# Tuning a nanobody against a phage-related tail protein

A glutamine projects from a helix of our target, a phage-related tail protein from Pseudomonadota, just where the nanobody's CDR2 and CDR3 loops meet it.

Target sequence: MTPTFSPAIPLDQPIARGEQTITDLKVRKPGAGELRGLKLTDVLQLDVTALATLLPRISSPTLTTADVNAMDPADLLAVGQEVQVFFLPKAQREADFPTA

Starting binder: QVQLVESGGGLVQAGGSLRLSCAASGRTSGTNIMGWFRQAPGKEREIVGAILTRSGSTYYADSVRGRVTISRDYAQNTVYLQMNSLKPEDTAVYYCAASETTNVFLITEPEAYDYWGQGTQVTVSS

Predicted complex (target, then binder):
Amino acid sequence: MTPTFSPAIPLDQPIARGEQTITDLKVRKPGAGELRGLKLTDVLQLDVTALATLLPRISSPTLTTADVNAMDPADLLAVGQEVQVFFLPKAQREADFPTA
Amino acid sequence: QVQLVESGGGLVQAGGSLRLSCAASGRTSGTNIMGWFRQAPGKEREIVGAILTRSGSTYYADSVRGRVTISRDYAQNTVYLQMNSLKPEDTAVYYCAASETTNVFLITEPEAYDYWGQGTQVTVSS
């Protein structure tokens, strides 16, 4: 089906990318290929190394590993929490009231 | 320290609607999840729904799915619970709660919430 993106996550510390500045980040639900080489438990426990491998594969705008490694910890936490959302059981997710 | 104050409770007829508010004050920068819980007489406190404070992603318990909406006014540091199609079994004291936890899988667990409001009574008559 169509990939599901998180809502935009505003960054407390924008990421500088040449002349561009990334102030908001979205992540999409990872497919099996994007999880290759990662332990799901590490991802869901917000292991920084796992996130630094995963986020470049699923972020919009696309981040590099270096970008992830330089992120403000509070911003990284917020983004990691959105990744956790994709793995919640459907009974805990909004099924009939979609949000932005 | 975070203080939470609920308002908007009251008596409503079955099928009606009610909007609860939760005003947060104090050092709110570390609260990652805001939740709404309820407790009926003689029952344990249960999750109604929650919102991730940075993204606005929401979660709802099965018992209320499709009938409630959680939203946040970031400028006023206030979280709302809009409840529609109310039923007598929705009668309870409703609590606002805030958590500093990083683990979203604990979103339904009252023990994971660090700050609680005083509660507001919602009564749904048949």

That glutamine is target Q81. Numbering runs sequentially along each chain, without an antibody scheme. Nobody has measured binding here: every structure and outcome is computed. Each step mutates the binder, starting from the running best.

## Step 1: Y59H

Problem: Y59, in CDR2, rests against target L88 and Q92. Does Y59H leave the target more firmly bound in the prediction?

Solution: Yes, predicted binding is firmer, and Y59H joins the running best. H59 hydrogen-bonds to the backbone of target Q92. Binder N32 gains a hydrogen bond to target Q81 and binder L52 reaches target E82, while framework T69 leaves target F97. The added polar contacts may explain the gain.

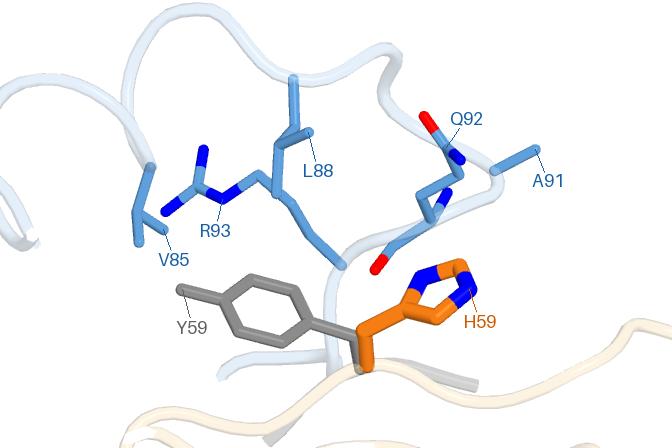
Y59H, with the old side chain gray, the new one orange, and target V85, L88, A91, Q92 and R93 blue. The close-ups each come from a single predicted structure, whose polar contacts are dashed; the discussion ignores those that don't recur across predictions.

## Step 2: L52Y

Problem: L52, in CDR2, lies against Q81, E82 and V85 on the target helix. How does binding shift, if at all, with L52Y?

Solution: Predicted binding shifts sharply downward. No reliable complex emerges, perhaps because tyrosine is too bulky to fit against the helix.

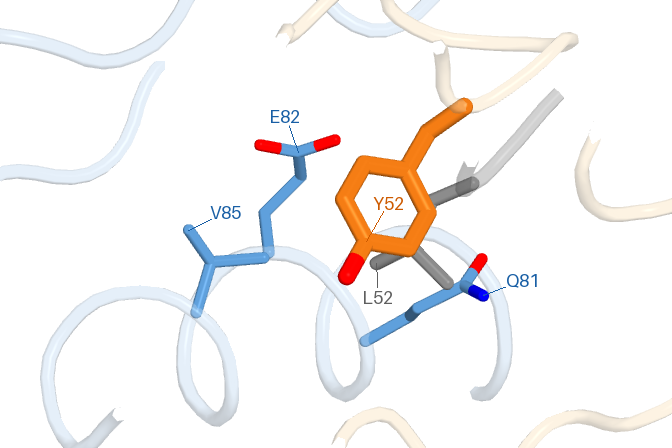
L52Y beside target Q81, E82 and V85.

## Step 3: L52F

Problem: Take the same leucine, touching target Q81, E82 and V85. Is binding better after L52F, or not?

Solution: It is predicted to be far worse, and the binder's placement is uncertain. Phenylalanine lacks tyrosine's hydroxyl, so the ring itself is the likely trouble.

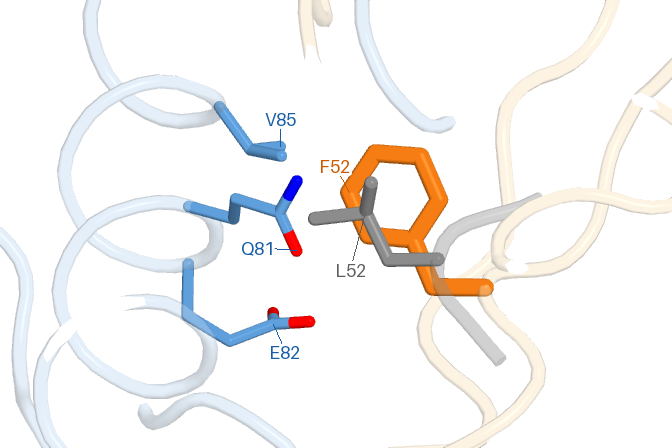
L52F with target Q81, E82 and V85.

## Step 4: R54M

Problem: R54, in CDR2, forms salt bridges with target D12 and D75, hydrogen-bonds to the P10 backbone and touches A78. Does R54M hold the target more firmly?

Solution: No, the modelled hold is much weaker, with no dependable pose. Methionine is long but uncharged, which probably leaves the aspartates without a partner.

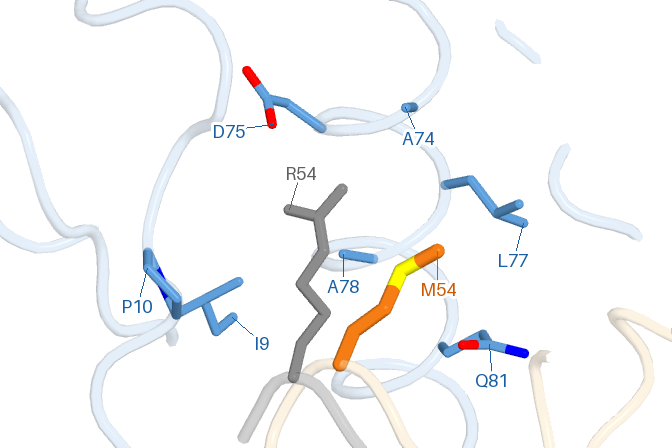
R54M near target P10, D75 and A78.

## Step 5: R54K and F105L

Problem: R54 pairs with target D12 and D75, while F105, in CDR3, contacts target L44, Q84, F87 and L88. Can you tell how binding shifts with R54K plus F105L?

Solution: It shifts upward in the prediction, and both mutations carry forward. In an altered pose, K54 keeps the salt bridge to target D12 and touches P10 and A78, and L105 sits against target L44 and F87. Binder I107 reaches target L88, though binder S55 loses its packing against target E82. Smaller side chains that preserve charge and hydrophobicity may seat better, but neither mutation can be credited alone.

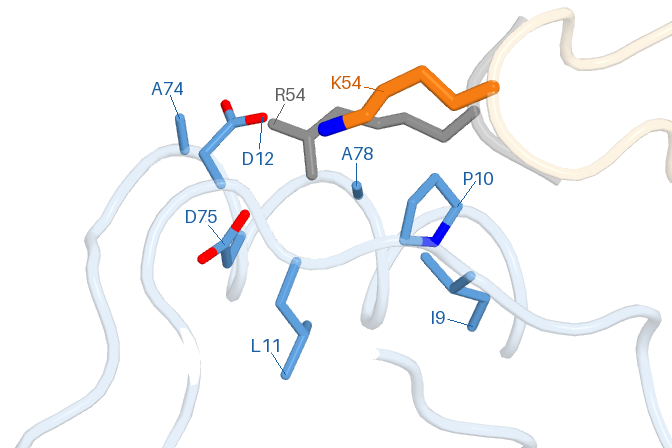
R54K among target P10, D12, D75 and A78.

## Step 6: G56F

Problem: G56, in CDR2, only grazes target P7. Is binding better after G56F?

Solution: No, computed binding is far worse. The ring finds no lasting partner. Binder K54 gains a hydrogen bond to the target's P10 backbone, but binder N32 and V104 lose their contacts with target Q81 and L88, respectively. The loop may need glycine's flexibility.

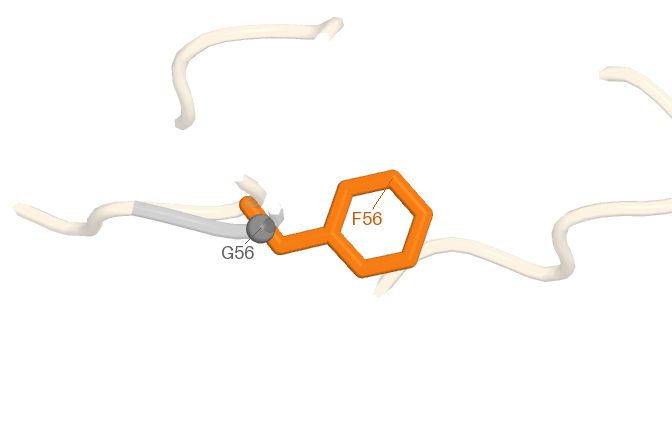
G56F, with no target residue near enough to draw.

## Step 7: N103G and V104F

Problem: In CDR3, N103 brushes target Q84, while V104 nestles among target Q81, Q84, V85 and L88, its backbone hydrogen-bonded to Q84. Do N103G and V104F together tighten the hold?

Solution: No, the predicted hold is far looser. The binder moves, leaving F104 against target Q45 and G103 skimming target Q45, L46 and Q84. Binder T102 loses its backbone bond to target Q81, and binder L105 leaves target L44. The ring may not fit valine's niche, though glycine could also loosen the loop.

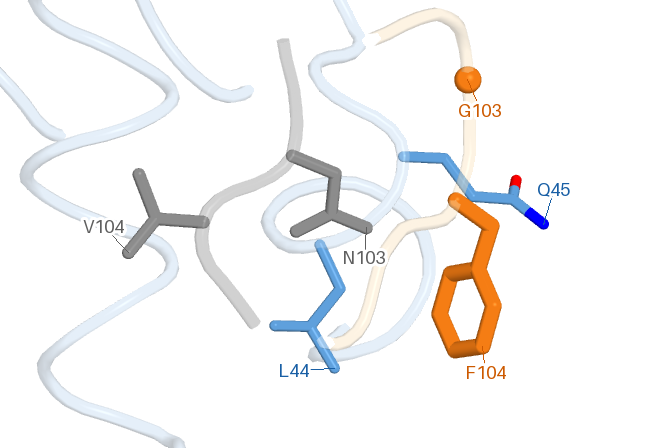
V104F and N103G near target L44 and Q45, with the old binder laid onto the new pose.

## Step 8: L52R

Problem: Return to L52, against target Q81, E82 and V85. Which way, if either, does L52R move binding?

Solution: Steeply downward in the prediction, with no trustworthy pose. Arginine could in principle pair with target E82, but a long, charged side chain probably suits this close packing poorly.

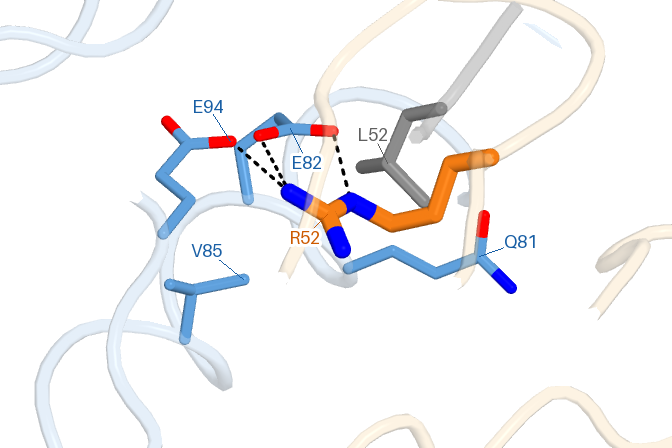
L52R with target Q81, E82, V85 and E94.

## Step 9: V104L

Problem: V104 touches target Q81, Q84, V85 and L88. Is binding better after V104L adds a carbon, or not?

Solution: Predicted binding is far worse. The pose changes, and L104 keeps target Q81, Q84 and V85 but loses L88 and the backbone bond to Q84. The extra reach seems to displace the loop.

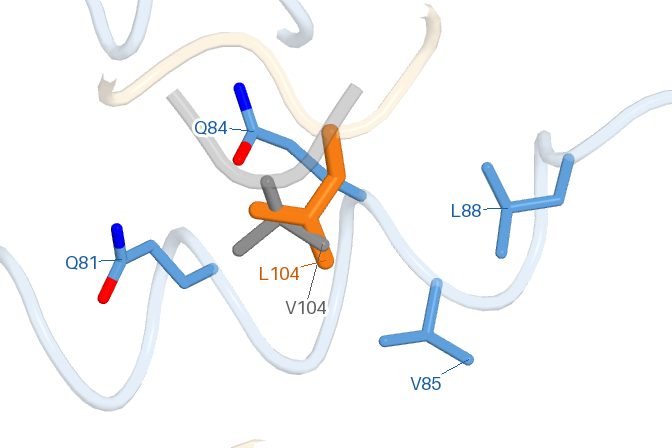
V104L among target Q81, Q84, V85 and L88.

## Step 10: K54M and T101V

Problem: K54 pairs with target D12 and touches P10 and A78; T101, in CDR3, hardly reaches target Q81. Do K54M and T101V leave the target more firmly bound?

Solution: No, much less firmly as modelled, and no convincing complex forms. The mutations cannot be separated here, but the resemblance to R54M points to the lost charge.

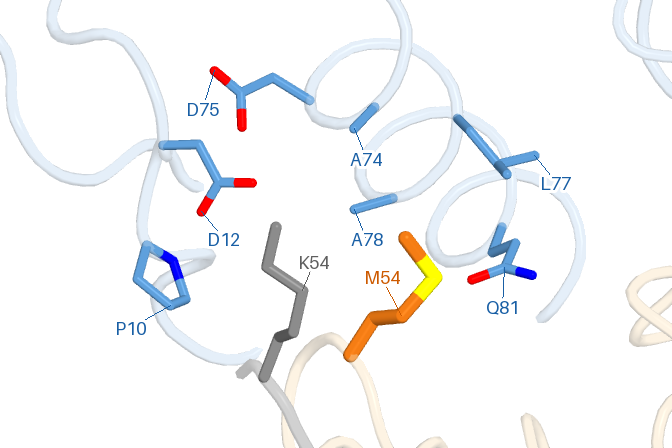
K54M near target P10, D12, D75 and A78.

## Step 11: N32F and L105V

Problem: N32, in CDR1, hydrogen-bonds to target Q81, and L105 leans on target L44 and F87. How does binding respond to N32F with L105V?

Solution: Computed binding falls a long way. In a shifted pose, F32 lies on target L77 without the Q81 bond, and V105 only skims target L44 and L88. Binder S55 and H59 gain packing on target E82 and V85, respectively, but binder L52 leaves V85. The missing hydrogen bond and the shorter side chain could each contribute.

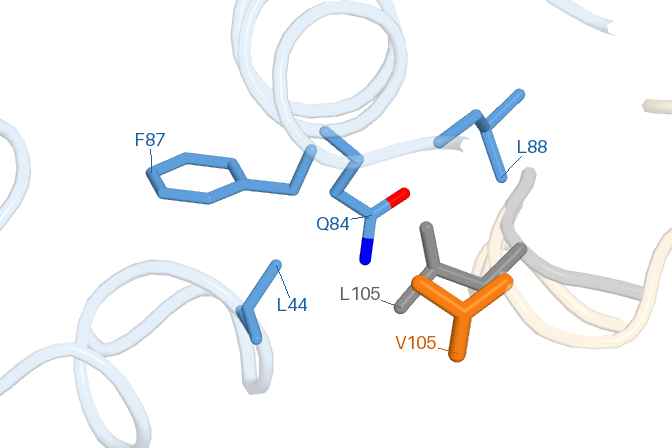
L105V beside target L44, Q84, F87 and L88.

## Step 12: V104I

Problem: V104 sits among target Q81, Q84, V85 and L88. Is binding better after V104I, which keeps valine's branching?

Solution: No, it is predicted to be far worse. I104 retains the backbone bond to target Q84 but loses V85 as the binder shifts, while binder L105 gains target L88. Even one added carbon appears to disturb the fit.

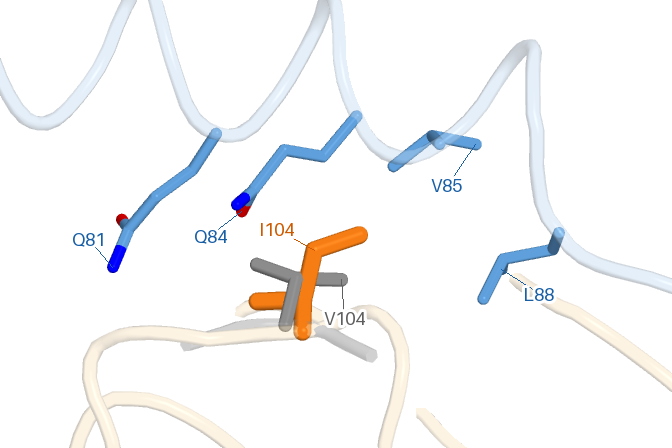
V104I among target Q81, Q84, V85 and L88.

## Step 13: N103T

Problem: N103 makes only glancing contact with target Q84. Does N103T give a firmer hold than the running best?

Solution: No, the predicted hold is weaker. T103 does hydrogen-bond to target Q84, but the backbone bond to target Q81 passes from binder T102 to T101. That rearrangement may cost more than the new bond earns.

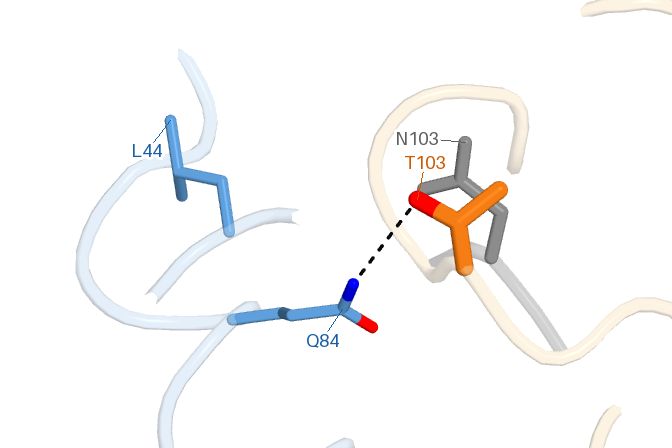
N103T with target L44 and Q84.

## Step 14: N32Y

Problem: N32 hydrogen-bonds to target Q81. How would you expect binding to shift with N32Y?

Solution: It drops sharply in the prediction. Y32 trades that bond for contact with target L77. Binder S55 gains packing on target E82, and binder L52 loses target V85. These changes echo step 11, suggesting that a ring here disturbs CDR2 as well.

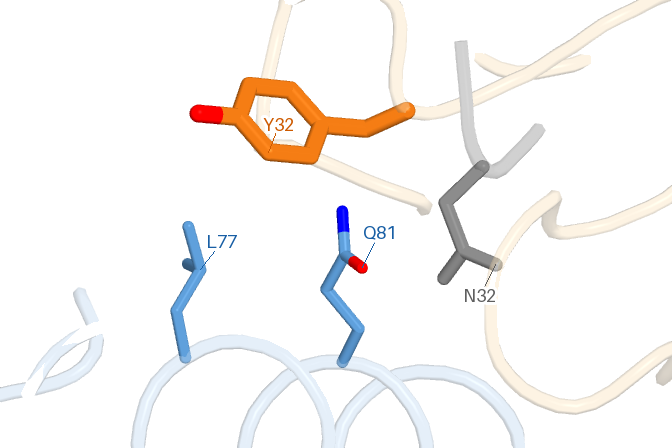
N32Y beside target L77 and Q81.

## Step 15: V104Q

Problem: V104 contacts target Q81, Q84, V85 and L88. Is binding better after V104Q, or not?

Solution: Modelled binding is far worse, and the pose is unreliable. Glutamine is both longer and polar, probably a poor match for the target's V85 and L88.

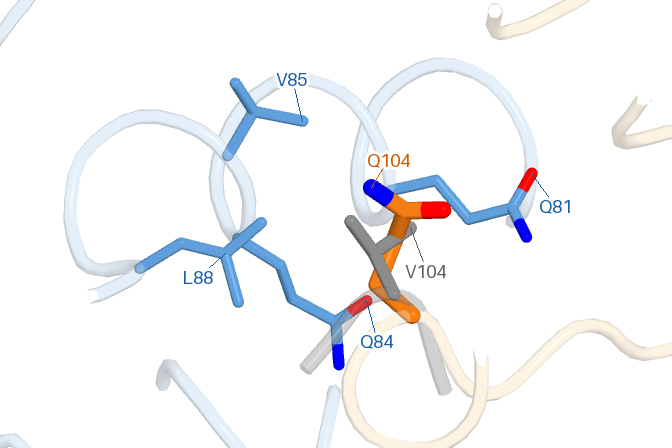
V104Q with target Q81, Q84, V85 and L88.

## Step 16: S57N

Problem: S57, in CDR2, touches target P7 and hydrogen-bonds to E82. Does S57N leave the target more firmly bound?

Solution: Yes, predicted binding is firmer, and S57N joins the running best. N57 keeps both contacts, and binder L105 gains target L88. The amide may meet the glutamate at a better angle, though the contacts do not clearly explain the gain.

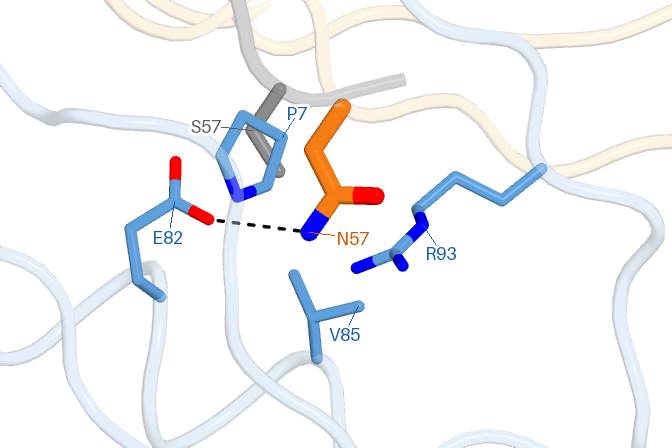
S57N near target P7, E82, V85 and R93.

## Step 17: L52F

Problem: With N57 in the binder, L52 still meets target Q81, E82 and V85. How does L52F shift binding now?

Solution: Far downward again in the prediction, with no credible placement. The nearby mutation apparently makes no room for a ring.

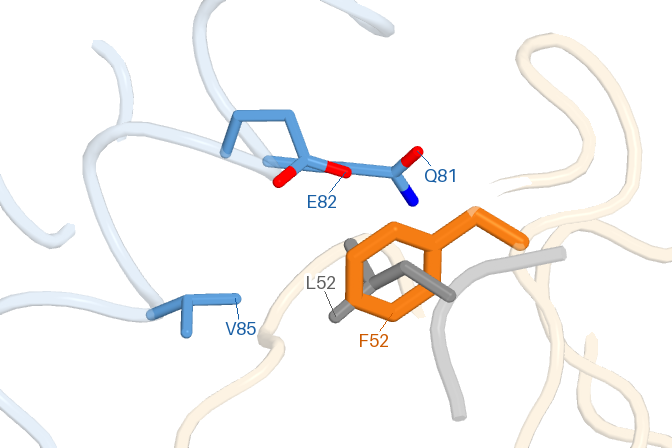
L52F beside target Q81, E82 and V85.

## Step 18: L52K and N57L

Problem: L52 lies on target Q81, E82 and V85, while N57 touches target P7 and bonds to E82. Is binding better after L52K plus N57L?

Solution: No, computed binding is far worse, and the pose is uncertain. Lysine brings charge to a packing position, and leucine's side chain cannot hydrogen-bond. Either could be responsible.

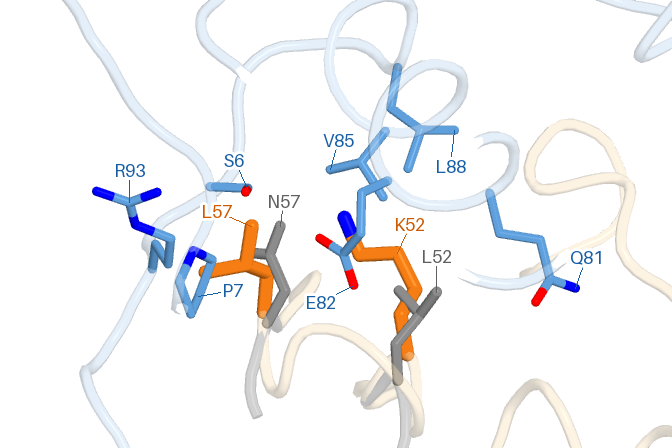
N57L and L52K near target P7, Q81, E82 and V85, with the variant laid onto the earlier design's pose.

## Step 19: H59Y

Problem: H59 now rests against target L88. Does H59Y, restoring the original residue, strengthen the hold?

Solution: No, the predicted hold is about as firm, so H59 stays. Tyrosine also touches target L88. Histidine's earlier bond to target Q92 is already gone, which may explain why either ring now serves.

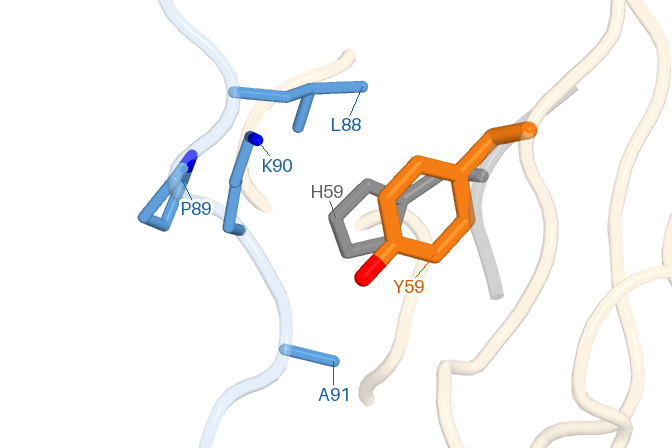
H59Y with target L88, P89, K90 and A91.

## The resulting design

The overall best comes from step 16 and carries R54K, S57N, Y59H and F105L. It is predicted to bind far better than the starting nanobody, and its interface is modelled with confidence.

Final sequence: QVQLVESGGGLVQAGGSLRLSCAASGRTSGTNIMGWFRQAPGKEREIVGAILTKSGNTHYADSVRGRVTISRDYAQNTVYLQMNSLKPEDTAVYYCAASETTNVLLITEPEAYDYWGQGTQVTVSS

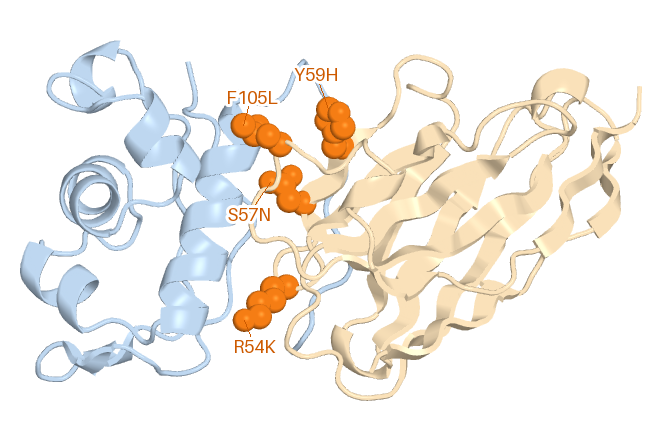
The final complex, with the target pale blue, the binder pale orange and the side chains that differ from the start as orange spheres.

## What does this target want?

The predictions favor closely sized aliphatic side chains against the target helix. Binder L52 covers target Q81, E82 and V85, and binder V104 fits among target Q81, Q84, V85 and L88. Binder L105 extends this packing to target L44, F87 and L88, the last also met by binder I107 and by histidine or tyrosine at 59.

Around that core, they favor polar partners. Binder N32 and the T102 backbone bond to target Q81, the V104 backbone to target Q84, and binder S55 and N57 to target E82. A positive charge at binder position 54 pairs with target D12.

On the binder, the predictions argue against rings or long charged residues at 52, anything larger than valine at 104, methionine at 54, rings at 32 or 56, and threonine at 103. They favor modest mutations that keep this packing and its surrounding bonds in place.